Tuning a nanobody against a STAS domain

The target is a STAS domain-containing protein from Nocardioides. The site is a mix of strands and loops, with an aromatic patch, an acidic cluster and an arginine nearby.

Target sequence: MHEPSPLPTLLKISLVPDAPYLFLDLGGELDLSGVGEVPMHAYADRRDITTVLVDLGELTFCDATGLRTLLSFQHAQEELGRTVSVVRASPVVWRLMRICGLTERLEFTPQLDTAV

Starting nanobody: QVQLQESGGGLVQAGGSLRLSCAASERTPSILLIGWFRQGPGKEREFAAAINWNVPITYYADSVKGRFTISRDNDKNTVYLQMNSLKPDDTAVYYCAALLVNSPGSKYDPSSYSYWGQGTQVTVSS

A model of the two together, with the target as the first chain:
């Protein structure tokens, strides 16, 4: 539960394009207060980006709103013709996915092909 | 199985420099980060630096920022730790380690890392 503004967001975002990749690293707390910080259409004009890799391993909190935001991000990037894979997830994210029945919705890749 | 091998440790006077190398036996898509940890006498193993295997993202502990630089050579499957302005407090065994994709823990926590080198001693004399 978060206090209203002007408190700083507890979500940390690092977004780094290096074609053909777009790397998103989320840390801290992903909930209603941080939803607007997630860049749904990041680098949409970059046609040389084909693969989005998402690291959720530093998330310490995520609720159902946060999870739906991740799914919306995945959908938005897939609409741009990109593949989206989660390369790491914290136990809090895994637990939430099980509770919400969404374990098959987030694509996890246990291997990164060095060619991509 | 990836094997990691450190080299480049040794004895150096305060203010000096060393470059550590971490050679991976093969490039594998399962590696997300290569990190360097260190363990000083009587201390817990602590994070020093890490680099993403595929993109140029680096992380540093506050205690080494500005003095240490981590880099990689993808053609050689090797990660380097350039250590400048060394202090006696930097004396430690330095380990490289691999954090895999889907590891559940923090990249700053040694327990999150699956493969470890044997370590290389760095001793900084005053």
């Amino acid at each position: 539960m978060h206090e209203p503004s002007p408190l700083p967001t507890l979500l940390k975002i690092s977004l780094v394009p290096d074609a053909p990749y777009l790397f998103l690293d989320l840390g801290g707390e992903l909930d209603l207060s941080g939803v607007g910080e997630v860049p749904m259409h990041a680098y949409a004009d970059r046609r040389d980006i084909t693969t989005v890799l998402v690291d959720l391993g530093e998330l310490t909190f995520c609720d159902a709103t946060g999870l739906r935001t991740l799914l919306s991000f995945q959908h938005a990037q897939e609409e741009l013709g990109r593949t989206v894979s989660v390369v790491r997830a914290s136990p809090v994210v895994w637990r939430l996915m099980r509770i919400c029945g969404l374990t098959e919705r987030l694509e996890f890749t246990p291997q990164l092909d060095t060619a991509v | 199985q990836v094997q990691l091998q450190e080299s480049g440790g040794g004895l150096v006077q305060a203010g000096g420099s060393l470059r550590l190398s971490c050679a991976a036996s093969e490039r594998t898509p399962s590696i997300l980060l290569i990190g360097w940890f260190r363990q000083g006498p009587g201390k817990e193993r602590e994070f020093a630096a890490a680099i993403n295997w595929n993109v140029p993202i680096t992380y540093y502990a506050d205690s080494v920022k500005g003095r240490f630089t981590i880099s990689r050579d993808n053609d050689k499957n090797t990660v380097y730790l350039q250590m400048n302005s060394l202090k006696p407090d930097d004396t430690a065994v330095y380990y490289c380690a691999a954090l895999l994709v889907n590891s559940p823990g923090s990249k700053y926590d040694p327990s999150s890392y699956s493969y470890w080198g044997q370590g290389t001693q760095v001793t900084v004399s005053s």

Numbering runs sequentially along each chain, without an antibody scheme. Initially, the binder's CDR1 loop lies near target Leu112, CDR2 covers target Tyr21 and Phe23, and CDR3 meets target Asp25, Glu58 and Arg88. Every structure and binding effect here comes from computation, with nothing measured. Each variant changes the baseline, meaning the best binder so far.

1. Would you expect I31Y, G105W and Y108H to loosen the binder's hold? Yes, it is predicted to loosen. Binder Gly105 had a backbone hydrogen bond to target Arg88, and binder Tyr108 rested against target Glu58. The variant has no reliable pose, perhaps because tryptophan crowds a spot that fitted glycine.

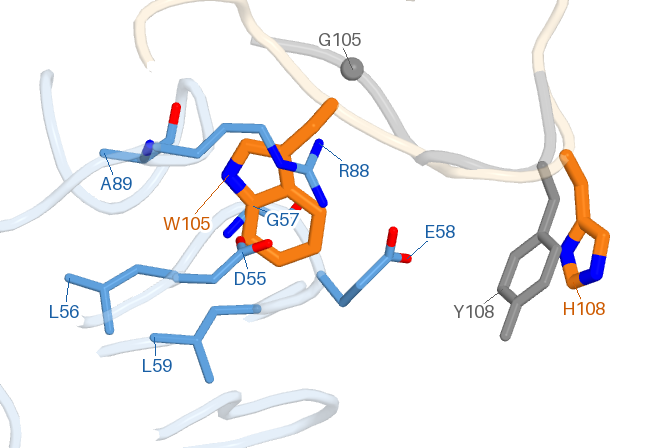
G105W and Y108H overlaid on the earlier pose near target Glu58 and Arg88, with old side chains gray, new ones orange and target residues blue. Here and below, any dashes link polar atoms that lie close in one sampled model; only those that persist from model to model count as bonds in the text.

2. Do P29G and K107R make a better or a worse binder? A far better one in the prediction, and the new baseline. In CDR3, Arg107 keeps lysine's salt bridges to target Asp25 and Glu58 and adds Asp55, plausibly because its broad charged tip spans more carboxylates. In CDR1, Gly29 gives up proline's packing but retains the backbone bond to target Leu112. Either change could contribute.

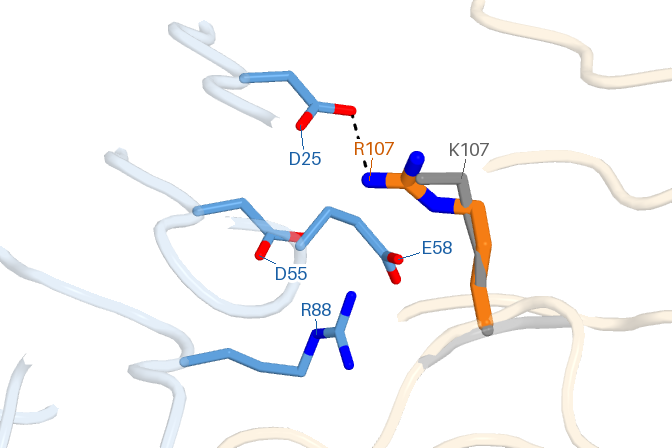
K107R among target Asp25, Asp55, Glu58 and Arg88.

3. Are G29R, I31S, P56F and N102F predicted to strengthen or weaken binding? To weaken it sharply, leaving no dependable pose. Binder Gly29 and Asn102 had made backbone bonds to target Leu112 and Val87, which bulkier side chains may disturb.

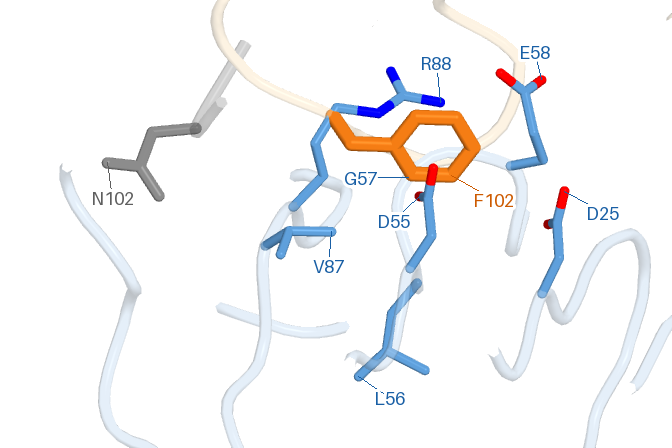
N102F overlaid on the earlier pose near target Val87 and Arg88.

4. Should V55I, I57V and V101P loosen the hold? Yes, greatly, by prediction. The binder's CDR2 residues 55 and 57 had shared target Phe23, while its Val101 lay against target Val87 and Leu112. With no trustworthy pose, contacts cannot identify the cause.

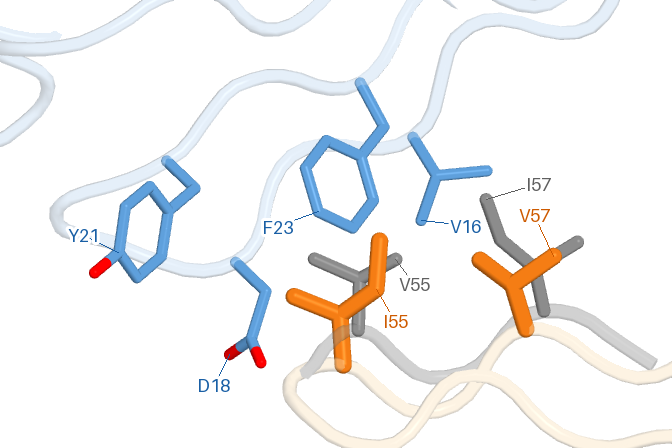
V55I and I57V beside target Tyr21 and Phe23.

5. Is the binder better or worse with L32V and V101P? Far worse, as modelled, and its placement is uncertain. Binder Leu32 and Val101 both leaned on target Val87, so altering them together may remove too much support.

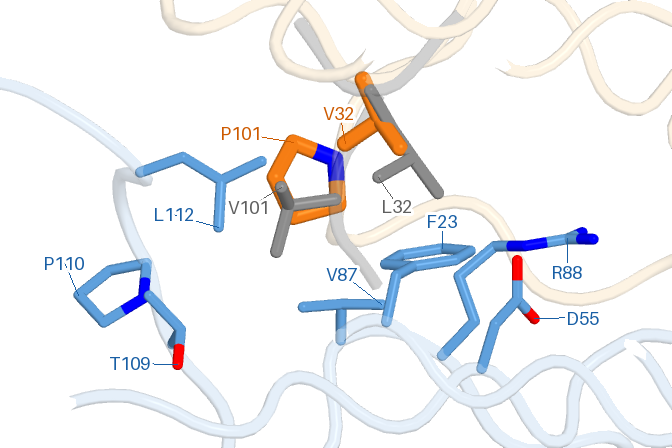
V101P and L32V overlaid on the earlier pose near target Val87 and Leu112.

6. Do V101P and P104S strengthen or weaken predicted binding? They weaken it. The pose shifts, and binder Pro101 trades valine's packing for backbone bonds to target Ala89 and Trp94, while binder Ser104 only grazes the surface. CDR2 loses contacts with target Asp18 and Phe23, which may outweigh the gains.

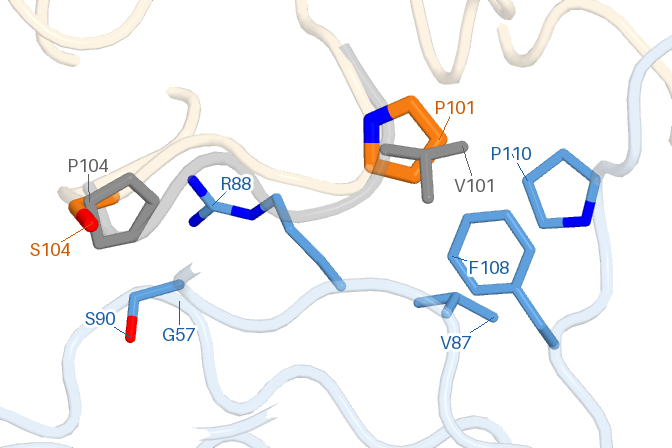
V101P and P104S near target Val87 and Ser90, with the old binder overlaid on the new pose.

7. Would you expect S30D, L32V, N52F and V55I to loosen the hold? No, the predicted hold tightens, and this becomes the baseline. Binder Phe52 packs against target Phe23, which asparagine only brushed, and binder Ile55 covers target Tyr21 and Phe23. Binder Asp30 and Val32 make little contact. The pose shifts, adding CDR3 backbone bonds to target Ala89 and Gly57. Fuller burial of the aromatic patch is one plausible benefit.

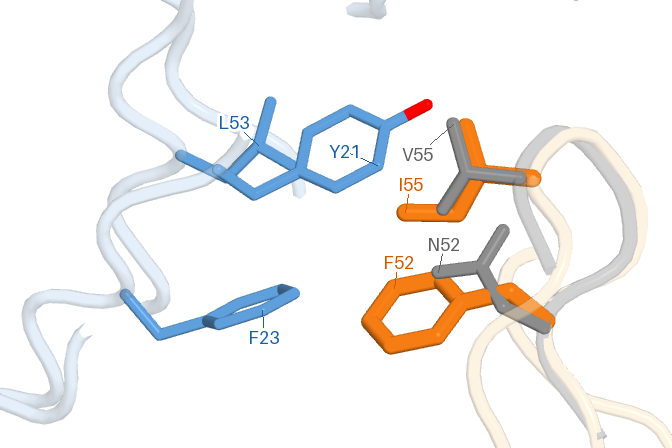
V55I and N52F near target Tyr21 and Phe23, with the old binder overlaid on the new pose.

8. Do G29P, V32L and S114A make a better or a worse binder? A far worse one, computationally. Binder Leu32 regains target Arg88, but binder Pro29 and Ala114 offer little contact, and its Ile55 loses target Phe23. The original CDR1 residues may suit the shifted pose poorly.

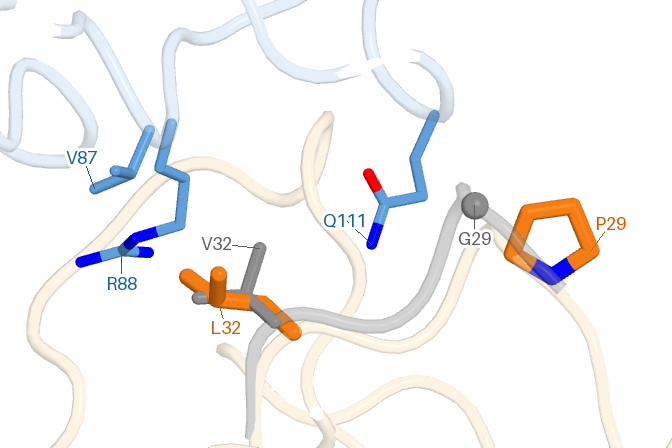
V32L and G29P near target Val87, Arg88 and Gln111.

9. Are F52Y, I55V and P110E predicted to strengthen or weaken binding? To weaken it. Binder Tyr52 hydrogen-bonds to target Asp55, but both it and binder Val55 lose their packing on target Phe23. Binder position 110 stays out of contact. One polar bond seems poor compensation for the lost hydrophobic cover.

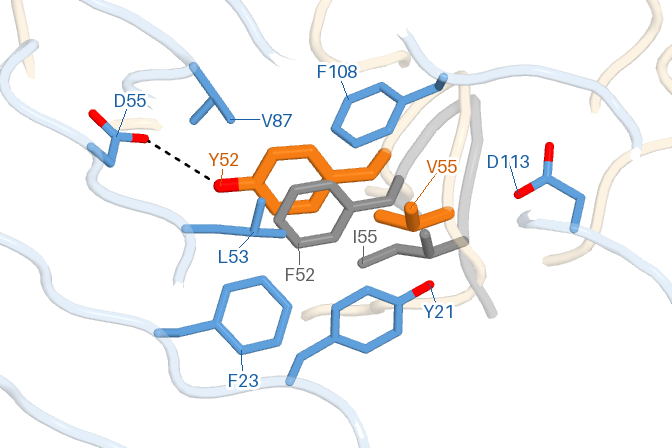
I55V and F52Y near target Tyr21, Phe23 and Asp55.

10. Should I55L, I57V, N102Y and S114A loosen the hold? Yes, the prediction is much weaker, with no settled pose. Both binder isoleucines had covered target Tyr21 and Phe23, and reshaping them together could spoil that fit, though the CDR3 changes might also matter.

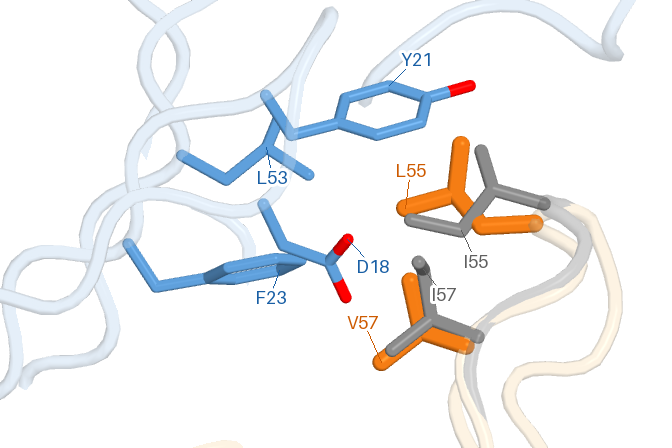
I55L and I57V overlaid on the earlier pose near target Tyr21 and Phe23.

11. Is the binder better or worse with L100Q and V101L? Predicted to be far worse, without a credible pose. Binder Leu100 only skimmed target Arg88, but its neighbor Val101 made a backbone bond to target Ala89. New side chains may unsettle this stretch of CDR3.

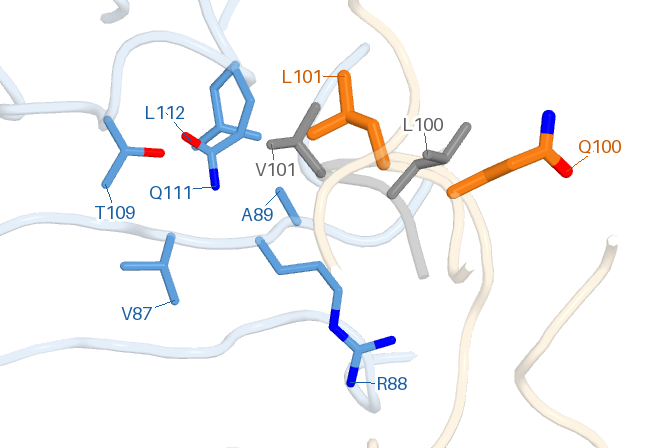
V101L and L100Q near target Arg88 and Ala89.

12. Do I57V and P104S strengthen or weaken predicted binding? They strengthen it, and both join the baseline. Binder Val57 still covers target Tyr21 and Phe23. Binder Ser104 loses proline's packing on target Ser90, while its neighbor Ser103 now bonds to target Arg88 through its side chain instead of its backbone. Removing proline's ring may let the loop adjust.

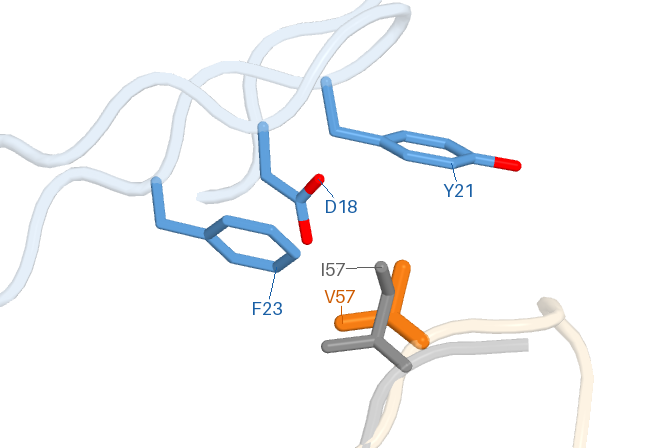
I57V beside target Asp18, Tyr21 and Phe23.

13. Would you expect D30R, V101I and G105S to loosen the hold? Yes, severely in the prediction, and no clear pose remains. Binder Val101 and Gly105 had made backbone bonds to target Ala89, Trp94, Gly57 and Arg88. Position 105 may need a backbone shape that only glycine adopts easily.

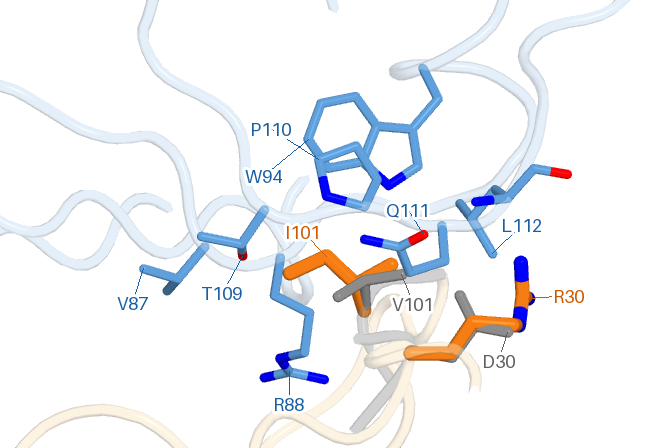
V101I and D30R overlaid on the earlier pose near target Trp94 and Leu112.

14. Do N102V and S114G make a better or a worse binder? A far worse one, as computed, with an unresolved pose. Binder Asn102 only brushed target Pro91 and Trp94, and binder Ser114 had no lasting contact, so the interface does not explain this.

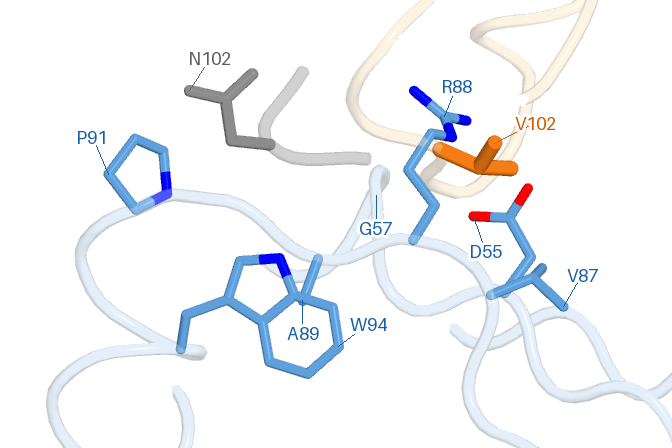
N102V overlaid on the earlier pose near target Pro91 and Trp94.

15. Are V101P, N102V and P110A predicted to strengthen or weaken binding? To strengthen it, giving a new baseline. Binder Val102 packs on target Pro91 and Trp94, a nonpolar surface suited to valine. Binder Pro101 keeps the backbone bond to target Ala89 and packs on target Pro110, while the binder's own Ala110 makes no steady contact. V101P and N102V each appeared in weaker variants, so context seems to matter.

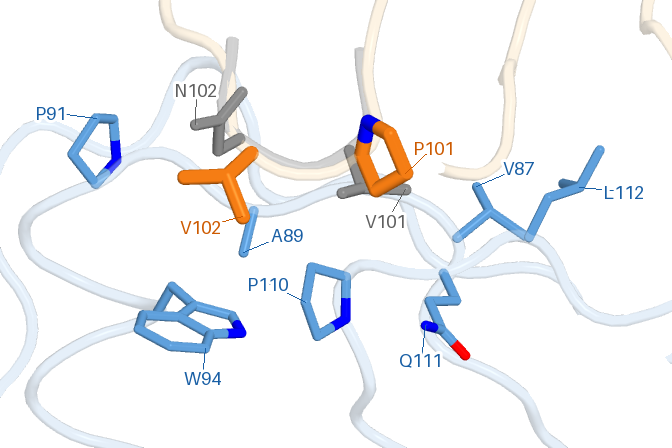
V101P and N102V near target Pro91, Trp94 and Pro110.

16. Should F52D, V102N and S104P loosen the hold? Yes, a large loss is predicted, with no convincing pose. Binder Phe52 had covered target Phe23, and binder Val102 had covered target Pro91 and Trp94. Polar replacements probably suit both patches poorly.

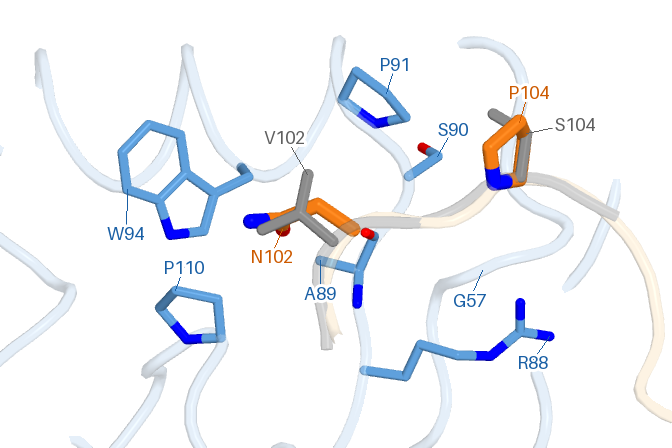
V102N and S104P overlaid on the earlier pose near target Pro91 and Trp94.

17. Is the binder better or worse with I31L, L99Q, P101V and S106T? Far worse by prediction, and it cannot be placed reliably. Binder Leu99 had packed on target Arg88, and binder Pro101 on target Pro110. Losing proline's rigidity may also hurt this version of CDR3.

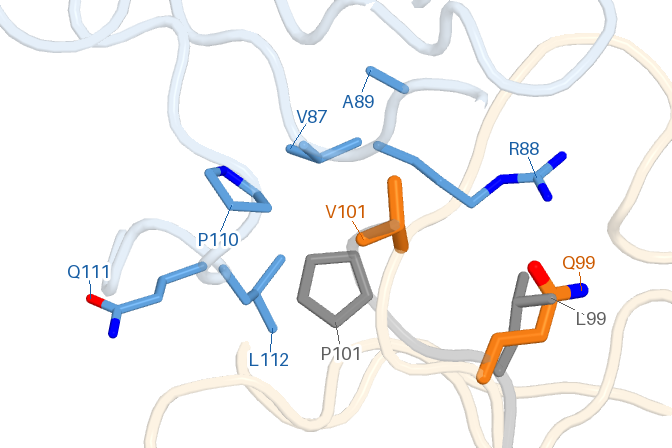
P101V and L99Q overlaid on the earlier pose near target Arg88 and Pro110.

18. Do F52Y and R107D strengthen or weaken predicted binding? They weaken it. Binder Tyr52 keeps its contact with target Phe23, but binder Asp107 forfeits the salt bridges to target Asp25 and Asp55 and puts negative charge beside the latter. Repulsion is a likely cause, although tyrosine may contribute.

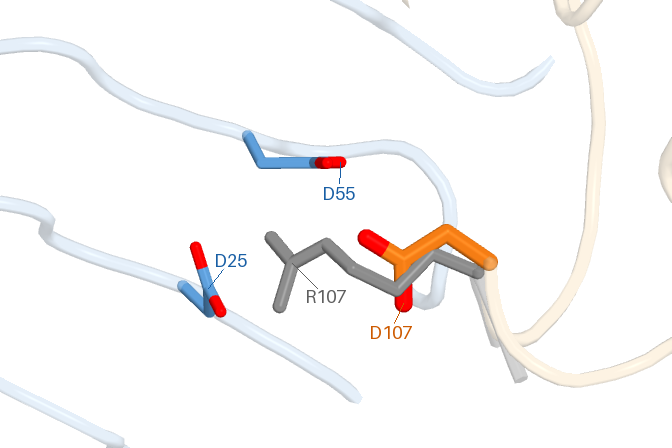
R107D beside target Asp25 and Asp55.

The best design overall is variant 15, predicted to bind far better than the start, with a confidently modelled interface.

Its sequence: QVQLQESGGGLVQAGGSLRLSCAASERTGDIVLIGWFRQGPGKEREFAAAIFWNIPVTYYADSVKGRFTISRDNDKNTVYLQMNSLKPDDTAVYYCAALLPVSSGSRYDASSYSYWGQGTQVTVSS

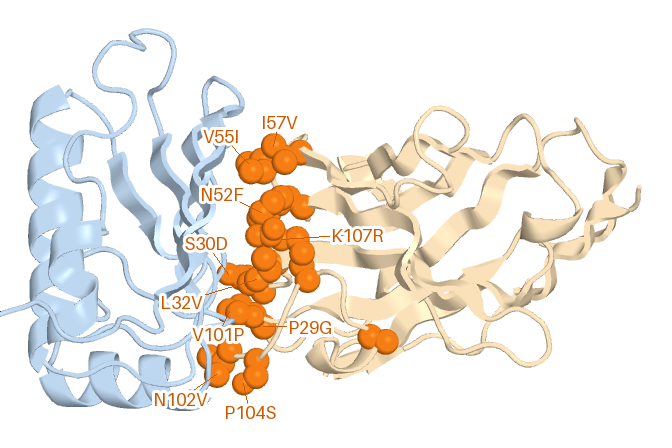
The final complex, with the target pale blue, the binder pale orange and side chains that differ from the start as orange spheres.

The predictions favor hydrophobic cover for target Tyr21 and Phe23, supplied by binder Phe52, Ile55 and Val57, and an arginine at binder position 107 to pair with target Asp25 and Asp55. They also favor a close-fitting CDR3, with Leu99 against target Arg88, Pro101 and Val102 against target Pro110, Pro91 and Trp94, and Ser103 and Gly105 hydrogen-bonding to target Arg88, Ala89 and Gly57.

They argue against uncovering target Phe23, putting negative charge at binder position 107, or replacing binder Gly105. Because every variant combines changes, these preferences are inferences, and a residue that suits one version of a loop may not suit another.